# Tuning a nanobody against a DUF2513 protein

The target is a DUF2513 domain-containing protein from the Rhizobium/Agrobacterium group.

Target sequence: MKTQDSPENWREIGSQVMRDLLLQIEKFDQGYGGDIEIETGDHEPQVVAEHLRLLLEARLIEGDAVPDDEYAFDHILPTRLTWSGHDFLETVRDPEIWKKTKEGALSARGFTLDLMQDLAKGFIKKQIEERTGIAL

Starting nanobody, numbered sequentially along the chain: QVQLVESGGGLVQAGGSLRLSCAASGYTGPPLFVGWYRQAPGKERELVAGIIWVINETYYADSVKGRFTISRDNAKNTVYLQMNSLKPEDTAVYYCAALLSIESEGPYWGQGTQVTVSS

Co-folded model of the target and the binder:
């Protein structure tokens, strides 16, 4: 059972982690459906595990859920990005676009995947207009 | 080091079709934006069609909507402009331009390819 108190805090923390996880999954996908070993780096292992679960629920990744005695959630072993996962990552791949997307989401209403994509697209279009002289 | 090379121009009768290609080399990763521009004698250069690569959105000048289609081939780092139902007014030098990233200078320009539509 998921409580009302969890999702917004994890979304705020997870925006810092989410892109890194998507990049790792893209990088380590070997194309045959094998499990990918995620590096936690400076992130807390519980935060990583919970974001992998959120990415699976949002259908941005595929993976296998396995029981884990130490966490409240099943442990996710990612195998690949989905089509939606690739599309999302391409929108925020540029670090400056990602930074501006997070800043916009924080000042407006917080984080949803739809809001983040819309902000990233808006920032991209603004940059193109400024650099090329195109009215978009 | 970054190079854009246009091809596919030439002479065609009104009502005919041409397909332009813009091949890119000298950089890695997807560009931010690629556009086709044209310049007729005595006129200013104008955007004809563009694609925002990362979100796969396309844009067209009103004068070419429904007749021209921009597309891409990621495997070949190539952008195409399919030009159908050509009119004498489409006669121009066509240029490919690319903006590679937020931080790059740009846009980078190709040398251009001549398109001539005879009436």
């Amino acid at each position: 059972m998921k409580t009302q108190d969890s999702p917004e805090n994890w979304r705020e923390i997870g925006s810092q982690v989410m892109r890194d996880l998507l990049l790792q999954i893209e990088k380590f996908d070997q194309g045959y459906g094998g499990d990918i070993e995620i590096e936690t780096g400076d992130h807390e292992p519980q935060v990583v595990a919970e974001h992998l679960r959120l990415l699976l629920e949002a259908r941005l990744i595929e993976g296998d859920a396995v029981p884990d005695d130490e966490y409240a959630f099943d442990h996710i072993l990612p195998t690949r990005l989905t089509w939606s996962g690739h599309d999302f990552l391409e929108t925020v791949r540029d670090p400056e676009i990602w930074k501006k997307t997070k800043e916009g989401a924080l000042s407006a209403r917080g984080f949803t995947l739809d809001l983040m994509q819309d902000l990233a697209k808006g920032f991209i279009k603004k940059q193109i207009e400024e650099r090329t002289g195109i009215a978009l | 080091q970054v190079q854009l090379v246009e091809s596919g121009g030439g002479l065609v009768q009104a009502g005919g079709s041409l397909r332009l290609s813009c091949a890119a080399s000298g950089y890695t990763g997807p560009p931010l934006f690629v556009g086709w521009y044209r310049q007729a004698p005595g006129k200013e250069r104008e955007l004809v069609a563009g694609i925002i690569w990362v979100i796969n959105e396309t844009y067209y000048a009103d004068s070419v909507k429904g007749r021209f289609t921009i597309s891409r081939d990621n495997a070949k780092n190539t952008v195409y402009l399919q030009m159908n139902s050509l009119k004498p007014e489409d006669t121009a030098v066509y240029y490919c331009a690319a903006l590679l990233s937020i931080e790059s200078e740009g846009p980078y320009w190709g040398q251009g390819t001549q398109v001539t539509v005879s009436s």

All structures here are computer models, and every effect on binding is predicted from them rather than measured.

## 1. Val54→Ala

Val54 sits in the nanobody's CDR2. It has no contacts to describe, because the starting design finds no dependable docking position.

The variant outperforms the start in silico and becomes the reference. It now docks, with Ala54 grazing the target's Glu90, Thr91 and Ile124. A plausible reading is that space is tight here, and a methyl group fits where branched valine does not.

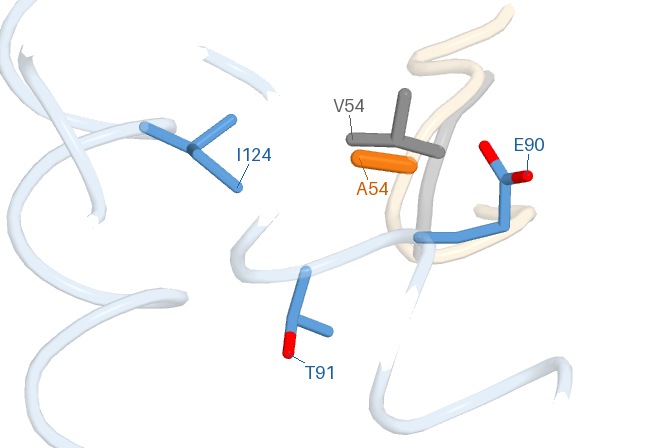
Val54→Ala near target Glu90, Thr91 and Ile124, with the old side chain in gray, the new one in orange and target residues in blue. Dashes in these pictures mark polar contacts in a single prediction; only those that persist from model to model count as bonds in the text.

## 2. Pro30→Thr

In CDR1, Pro30 rests against the target's Arg93. Swapping it for threonine scores about level with the reference, so proline stays.

Thr30 only brushes target Glu90, while the nanobody's Leu99 picks up contact with target Ile128. These gains may simply offset the lost packing.

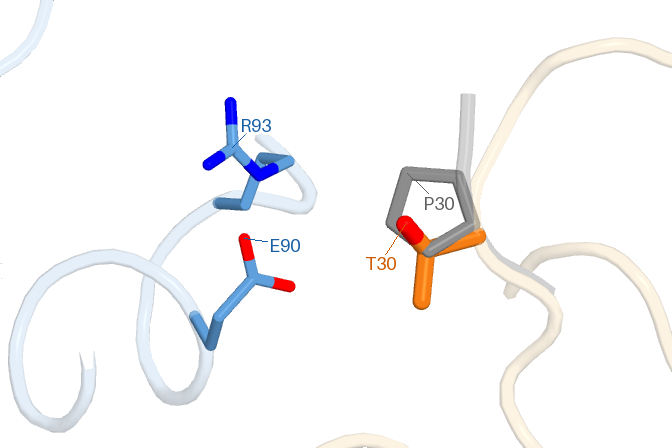
Pro30→Thr beside target Glu90 and Arg93.

## 3. Ile52→Val + Pro107→Phe

Ile52 in CDR2 lies against the target's Ile128 and Leu136, and Pro107 in CDR3 hardly reaches target Arg131. Together the swaps score above the reference, and both are carried forward.

Val52 keeps the same hydrophobic partners, and Phe107 packs against Arg131, although the nanobody's Ser101 loses a backbone hydrogen bond to that arginine. Aromatic rings often sit well against arginine, making Phe107 a tempting explanation, but neither swap is tested alone.

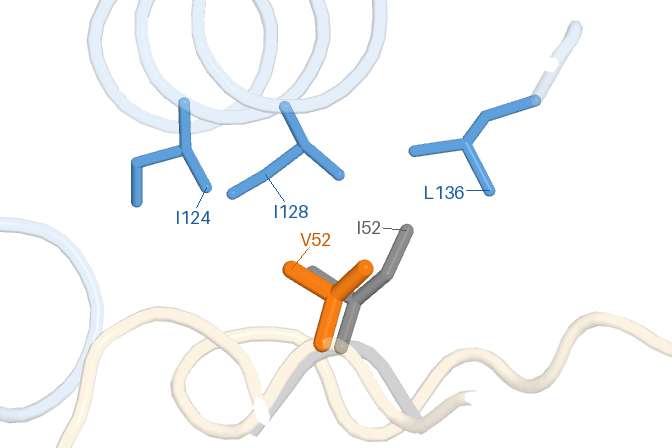
Ile52→Val with target Ile124, Ile128 and Leu136.

## 4. Pro30→Ser

Pro30, still leaning on the target's Arg93, now becomes serine. The result is essentially a tie, and the reference is unchanged.

Ser30 forms a hydrogen bond to target Glu90 in place of the Arg93 contact. A hydroxyl is a natural partner for a carboxylate, but in this design the exchange appears to be an even one.

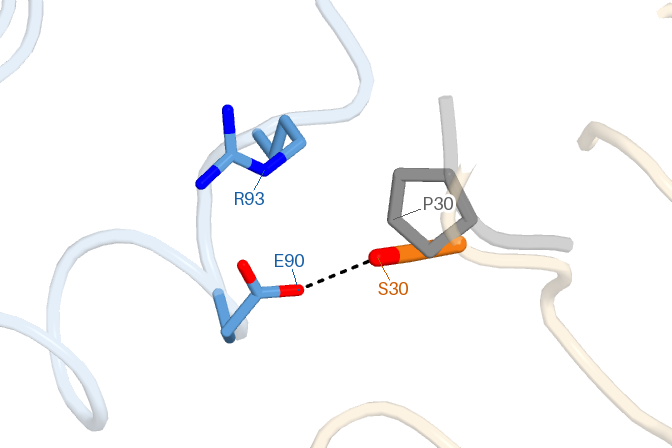
Pro30→Ser next to target Glu90 and Arg93.

## 5. Ile102→Tyr + Glu103→Ser

Both positions are in CDR3. Ile102 packs against the target's Asp94, Glu96, Ile97 and Gln127, with backbone hydrogen bonds to Asp94 and Arg131. Its neighbor Glu103 sits close to the like-charged target Glu96.

This pair outperforms the reference in silico and takes its place. Tyr102 lies across target Glu96, Ile97, Lys100 and Gln127, with backbone hydrogen bonds to Asp94 and Gln127. Ser103 only skims Glu96, and the nanobody's Glu105 gains a backbone hydrogen bond to target Arg131. The reach to Lys100 and the relief of charge repulsion could each help, though their shares cannot be separated.

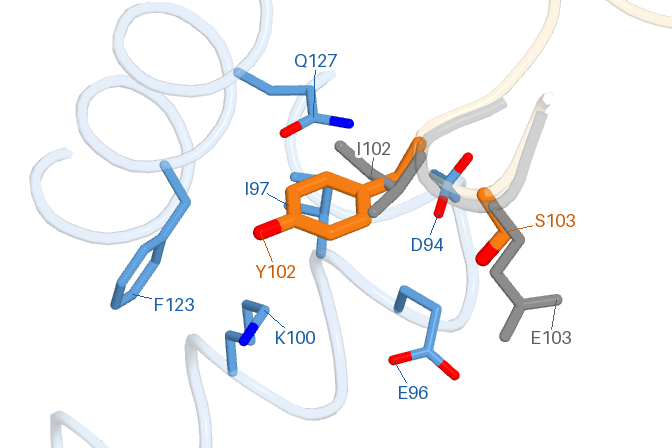
Ile102→Tyr + Glu103→Ser among target Asp94, Glu96, Ile97, Lys100, Phe123 and Gln127.

## 6. Ala54→Lys

In the current reference, Ala54 in CDR2 is nestled against the target's Glu90. With lysine there, the design scores far below the reference, and the swap is dropped.

No reliable docking remains. Lysine could in principle pair with the glutamate, but the likelier story is that a long side chain has no room, in keeping with alanine's advantage over valine.

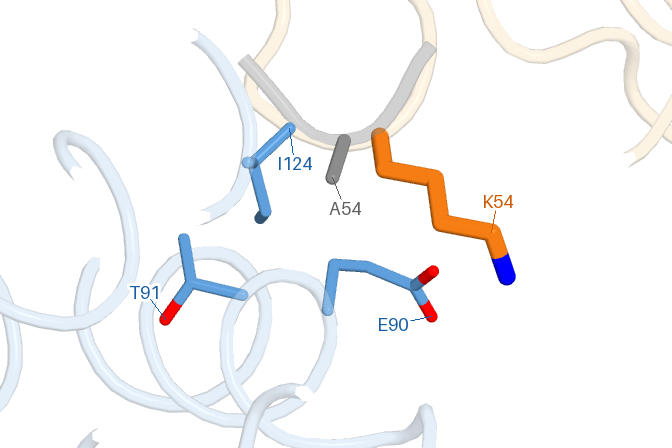
Ala54→Lys near target Glu90, Thr91 and Ile124.

## 7. Pro30→Ser

Serine again replaces the CDR1 proline that touches target Arg93, this time with Tyr102 and Ser103 in place. The variant scores above the reference and is adopted.

Ser30 makes the same hydrogen bond to target Glu90 as in variant 4, so its contacts do not explain the different outcome. The remodeled CDR3 may make that bond more useful, or the difference may reflect variability in the predictions.

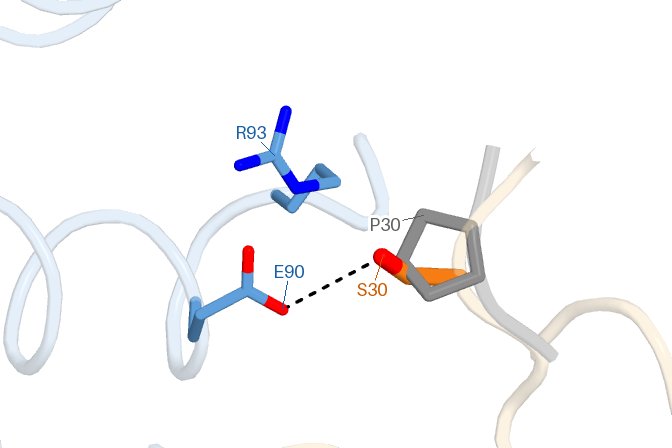
Pro30→Ser with target Glu90 and Arg93.

## 8. Ser30→Phe + Ala54→Lys

Ser30 in CDR1 hydrogen-bonds to the target's Glu90, and Ala54 in CDR2 packs against the same residue. Changing both makes the design underperform badly in silico, and neither swap is kept.

The nanobody again has no convincing placement. Lys54 did this alone in variant 6, so little can be learned about Phe30, beyond the fact that it cannot supply serine's hydroxyl and does not rescue the design.

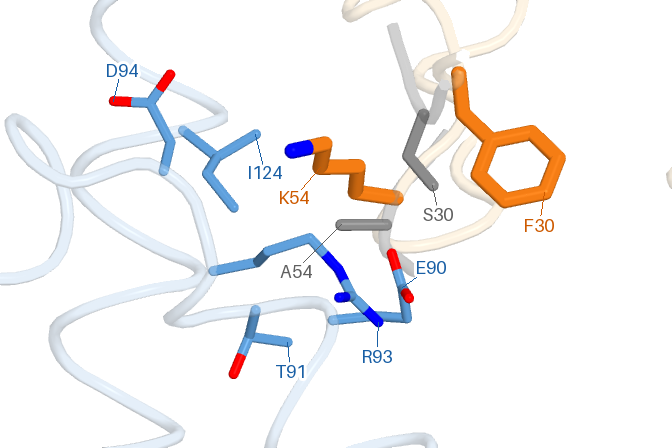
Ser30→Phe + Ala54→Lys around target Glu90, Thr91, Arg93, Asp94 and Ile124.

## 9. Ala54→Arg

Arginine is next to replace the alanine that rests on target Glu90. It scores far below the reference, so Ala54 remains.

As with lysine, the model cannot settle on a complex. Valine, lysine and arginine differ in chemistry but are all larger than alanine, which suggests that size matters more here than an opposite charge nearby.

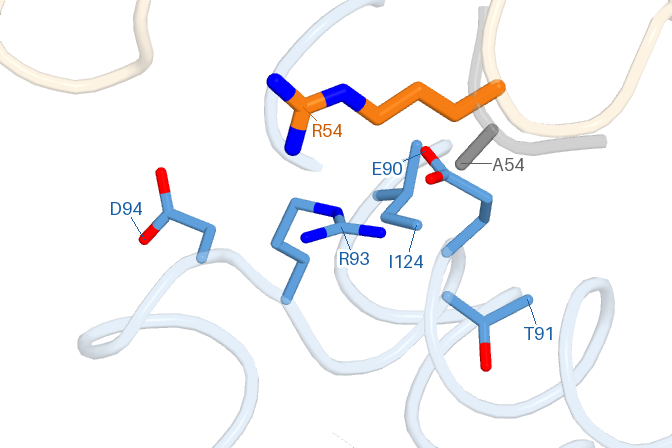
Ala54→Arg near target Glu90, Thr91, Arg93, Asp94 and Ile124.

## 10. Tyr102→Leu

Tyr102 in CDR3 covers the target's Glu96, Ile97, Lys100 and Gln127, with backbone hydrogen bonds to Asp94 and Gln127. Leucine underperforms it in silico and is set aside.

Leu102 packs on target Asp94, Glu96, Ile97 and Gln127 and keeps the Asp94 bond, but loses the Lys100 contact and the Gln127 bond. Elsewhere in the nanobody, Leu32 gains contact with target Asp94, and Ser104 loses its backbone hydrogen bond to target Arg131. Leucine probably cannot span the site and position the loop as tyrosine does.

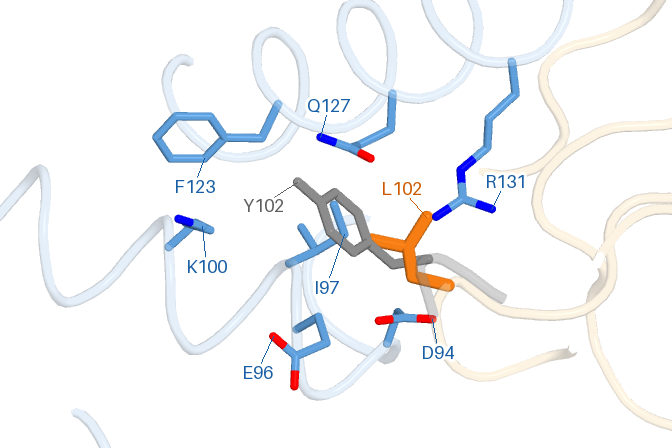
Tyr102→Leu among target Asp94, Glu96, Ile97, Lys100, Gln127 and Arg131.

## 11. Ser30→Gly + Phe33→His

These CDR1 swaps replace Ser30, the hydrogen-bond partner of target Glu90, and Phe33, which sits on target Ile128 and Thr132. The variant scores well below the reference and is discarded.

Gly30 makes no lasting contact, and His33 retains Ile128 but not Thr132. New packing between the nanobody's Tyr59 and target Leu136 does not compensate. The missing hydroxyl and the more polar ring on a largely hydrophobic patch are both plausible causes.

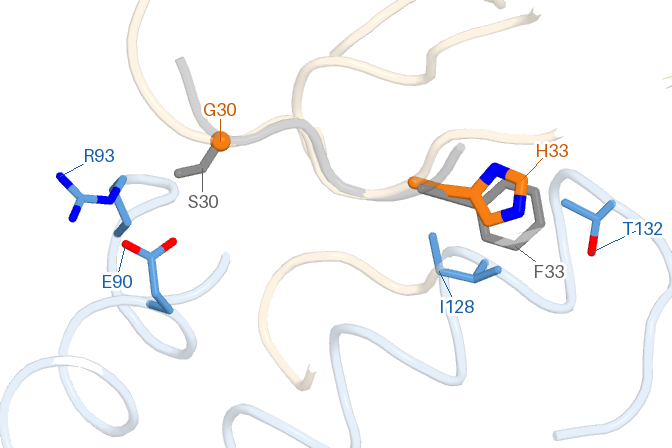
Ser30→Gly + Phe33→His with target Glu90, Arg93, Ile128 and Thr132.

## 12. Tyr102→Phe

This swap removes only the hydroxyl from the CDR3 tyrosine that spans target Glu96, Ile97, Lys100 and Gln127. The design underperforms by a wide margin in silico, and tyrosine stays.

Phe102 packs against target Asp94, Glu96, Ile97, Gln127, Ile128 and Arg131. It no longer touches Lys100, and its backbone bond to Gln127 switches to Arg131. As with leucine, the nanobody's Leu32 gains target Asp94 and its Ser104 loses the Arg131 bond. The hydroxyl may help orient the ring toward Lys100, though the contacts leave unclear why phenylalanine fares worse than leucine.

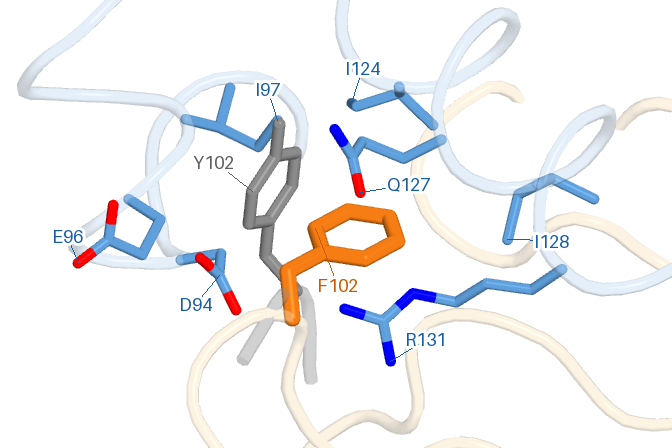
Tyr102→Phe among target Asp94, Glu96, Ile97, Gln127, Ile128 and Arg131.

## 13. Leu32→Gln + Ser101→Tyr

Leu32 in CDR1 tucks against the target's Ile124, Gln127 and Ile128, while Ser101 in CDR3 just grazes target Asp94. The combination lands far below the reference and is not retained.

Gln32 hydrogen-bonds to target Gln127 and Arg131 and still touches Ile128, and Tyr101 packs on Asp94, but the whole nanobody shifts. Its Phe33 moves from target Thr132 to Ile134, and its Leu99 gains Ile128 and Thr132. Meanwhile, Ala54 leaves target Glu90 and Tyr59 leaves target Ile134. Either swap could drive the move, and the new hydrogen bonds apparently do not make up for the disturbed packing.

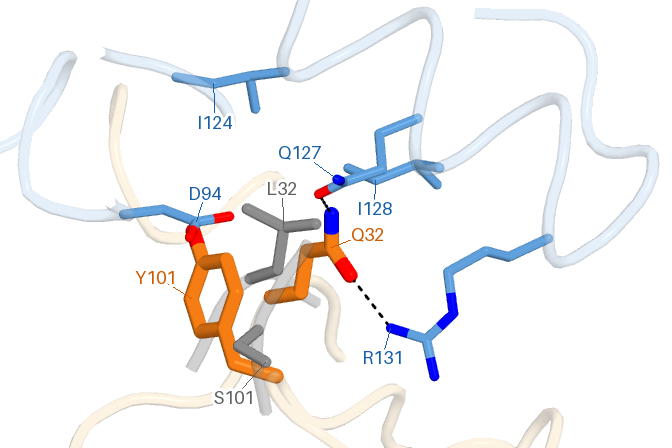
Leu32→Gln + Ser101→Tyr with target Asp94, Ile124, Gln127, Ile128 and Arg131.

## 14. Phe33→Gln + Ser103→Lys

Phe33 in CDR1 presses on the target's Ile128 and Thr132, and Ser103 in CDR3 lightly touches target Glu96. With both swapped, the design underperforms heavily in silico, leaving the reference in place.

There is no trustworthy docked structure to inspect. Losing the hydrophobic ring is a reasonable suspect, echoing variant 11, but Lys103 may contribute despite being opposite in charge to Glu96.

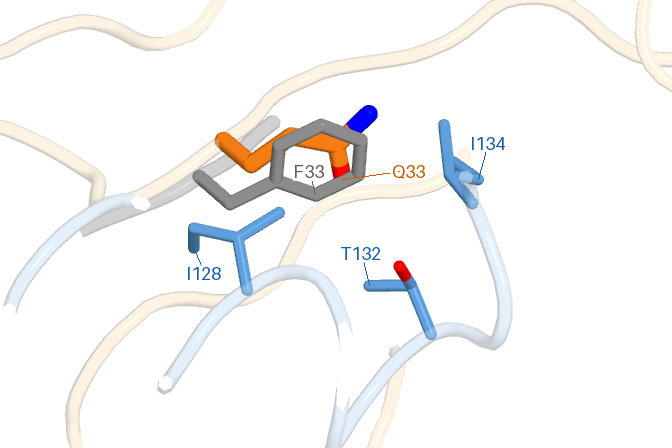
Phe33→Gln near target Ile128, Thr132 and Ile134.

## 15. Ser104→Thr + Glu105→His

Both CDR3 residues face the target's Arg131, Ser104 through a backbone hydrogen bond and Glu105 with only a glancing touch. The variant scores far below the reference and goes no further.

Thr104 keeps the bond and His105 keeps the light touch, so the contacts offer no explanation. Threonine's branching might strain the loop, or losing a negative charge near the arginine might matter.

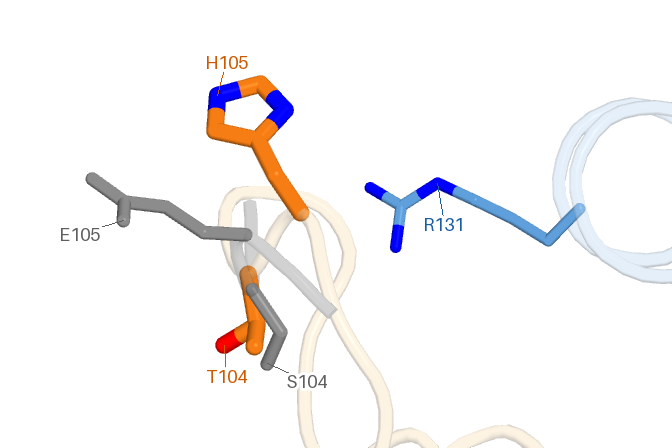
Ser104→Thr + Glu105→His beside target Arg131.

## 16. Tyr102→Asp

Aspartate replaces the CDR3 ring that lies over target Glu96, Ile97, Lys100 and Gln127. This swap underperforms sharply in silico and is rejected.

The nanobody repositions, leaving Asp102 with only a faint contact to target Arg131. Phe33 trades target Thr132 for Ile134, Tyr59 trades target Ile134 for Leu136, Leu99 gains target Ile128, and Ala54 loses target Glu90. A short, negative side chain probably both underfills the site and is repelled by the target's Asp94 and Glu96.

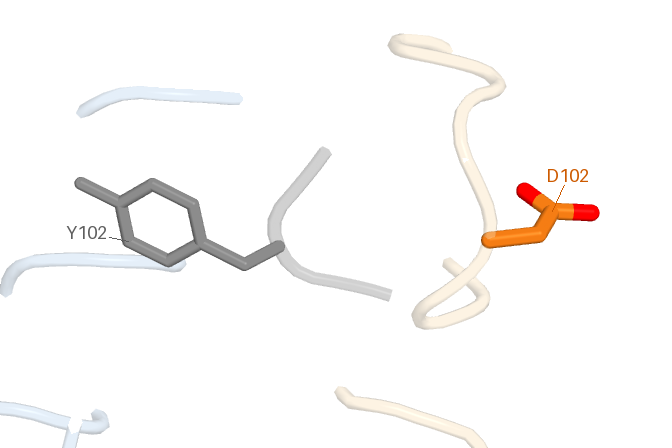
Tyr102→Asp with the old binder laid onto the new pose, where no target residue is close enough to be drawn.

## 17. Tyr102→Gln

Glutamine now stands in for Tyr102, which packs from target Glu96 across to Lys100 and makes backbone bonds to target Asp94 and Gln127. It scores far below the reference, so Tyr102 is retained.

Gln102 still touches Glu96, Ile97 and Gln127, but the Lys100 contact and the backbone bonds are gone. Polarity alone seems no more sufficient than a ring alone, and tyrosine may succeed by offering both.

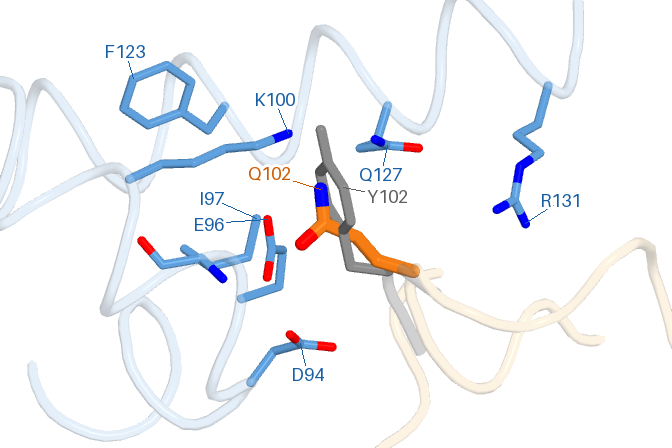
Tyr102→Gln among target Asp94, Glu96, Ile97, Lys100, Gln127 and Arg131.

## 18. Ser30→Glu

Ser30 in CDR1, hydrogen-bonded to the target's Glu90, becomes a glutamate. The variant greatly underperforms the reference in silico and is dropped.

Glu30 puts a negative charge beside Glu90, likely turning an attraction into a repulsion. The effect extends to CDR3, where Tyr102 loses its packing on target Glu96 and Lys100 and its backbone bond to Gln127, touching Asp94 and Ile124 instead.

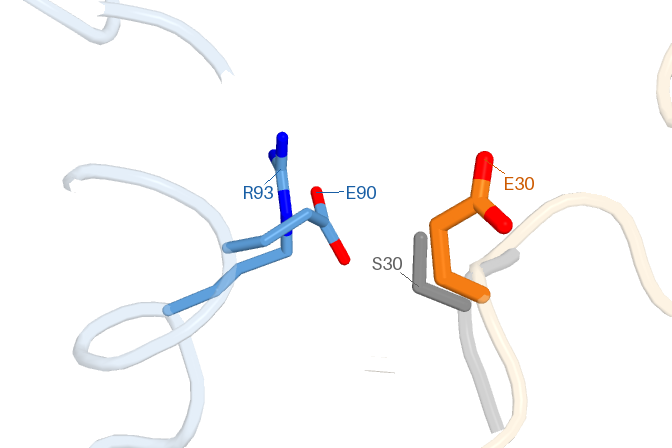
Ser30→Glu beside target Glu90 and Arg93.

## What the predictions favor

The best design overall is variant 7, which carries Pro30→Ser + Ile52→Val + Val54→Ala + Ile102→Tyr + Glu103→Ser + Pro107→Phe. It scores far above the start, although its predicted interface is only moderately confident.

Final sequence: QVQLVESGGGLVQAGGSLRLSCAASGYTGSPLFVGWYRQAPGKERELVAGIVWAINETYYADSVKGRFTISRDNAKNTVYLQMNSLKPEDTAVYYCAALLSYSSEGFYWGQGTQVTVSS

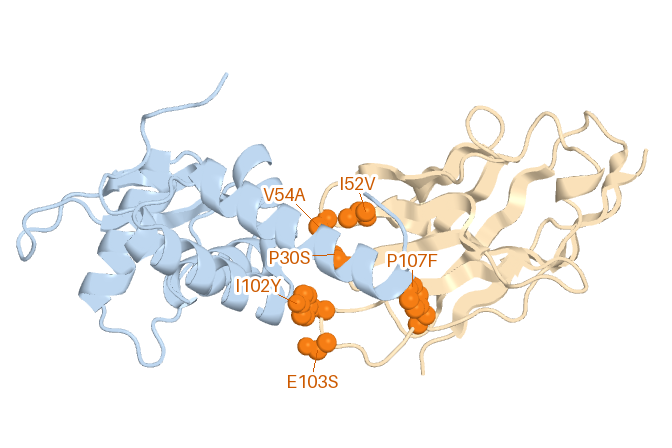
The final complex, with the target in pale blue, the nanobody in pale orange and side chains that differ from the start as orange spheres.

The predictions favor hydrophobic cover for the target's C-terminal stretch. The nanobody's Leu32, Phe33 and Val52 converge on target Ile128, with Val52 also reaching Leu136. Framework Leu47 meets target Thr132 and Ile134, and Tyr59 also rests on Ile134. Nearby, Ile55 packs on target Lys121 and Lys125, and Glu57 forms a salt bridge with Lys125. Positions 47, 55, 57 and 59 are never varied, so their roles rest on the model alone.

In CDR3, tyrosine is the preferred residue at 102, as the only one tried that reaches target Lys100. Neutral Ser103 sits beside target Glu96, while Leu99, Phe107 and the backbone hydrogen bond of Ser104 engage target Arg131. Around target Glu90, the models prefer small side chains: alanine at 54 for fit and, less decisively, serine at 30 for a hydrogen bond.

The predictions argue against anything bulky at nanobody position 54, even with a complementary charge, and against acidic residues at 30 or 102, where they face the target's own acids. With less certainty, because the swaps come in pairs, they also favor keeping Ser104 and Glu105 and avoiding polar replacements for Leu32 and Phe33.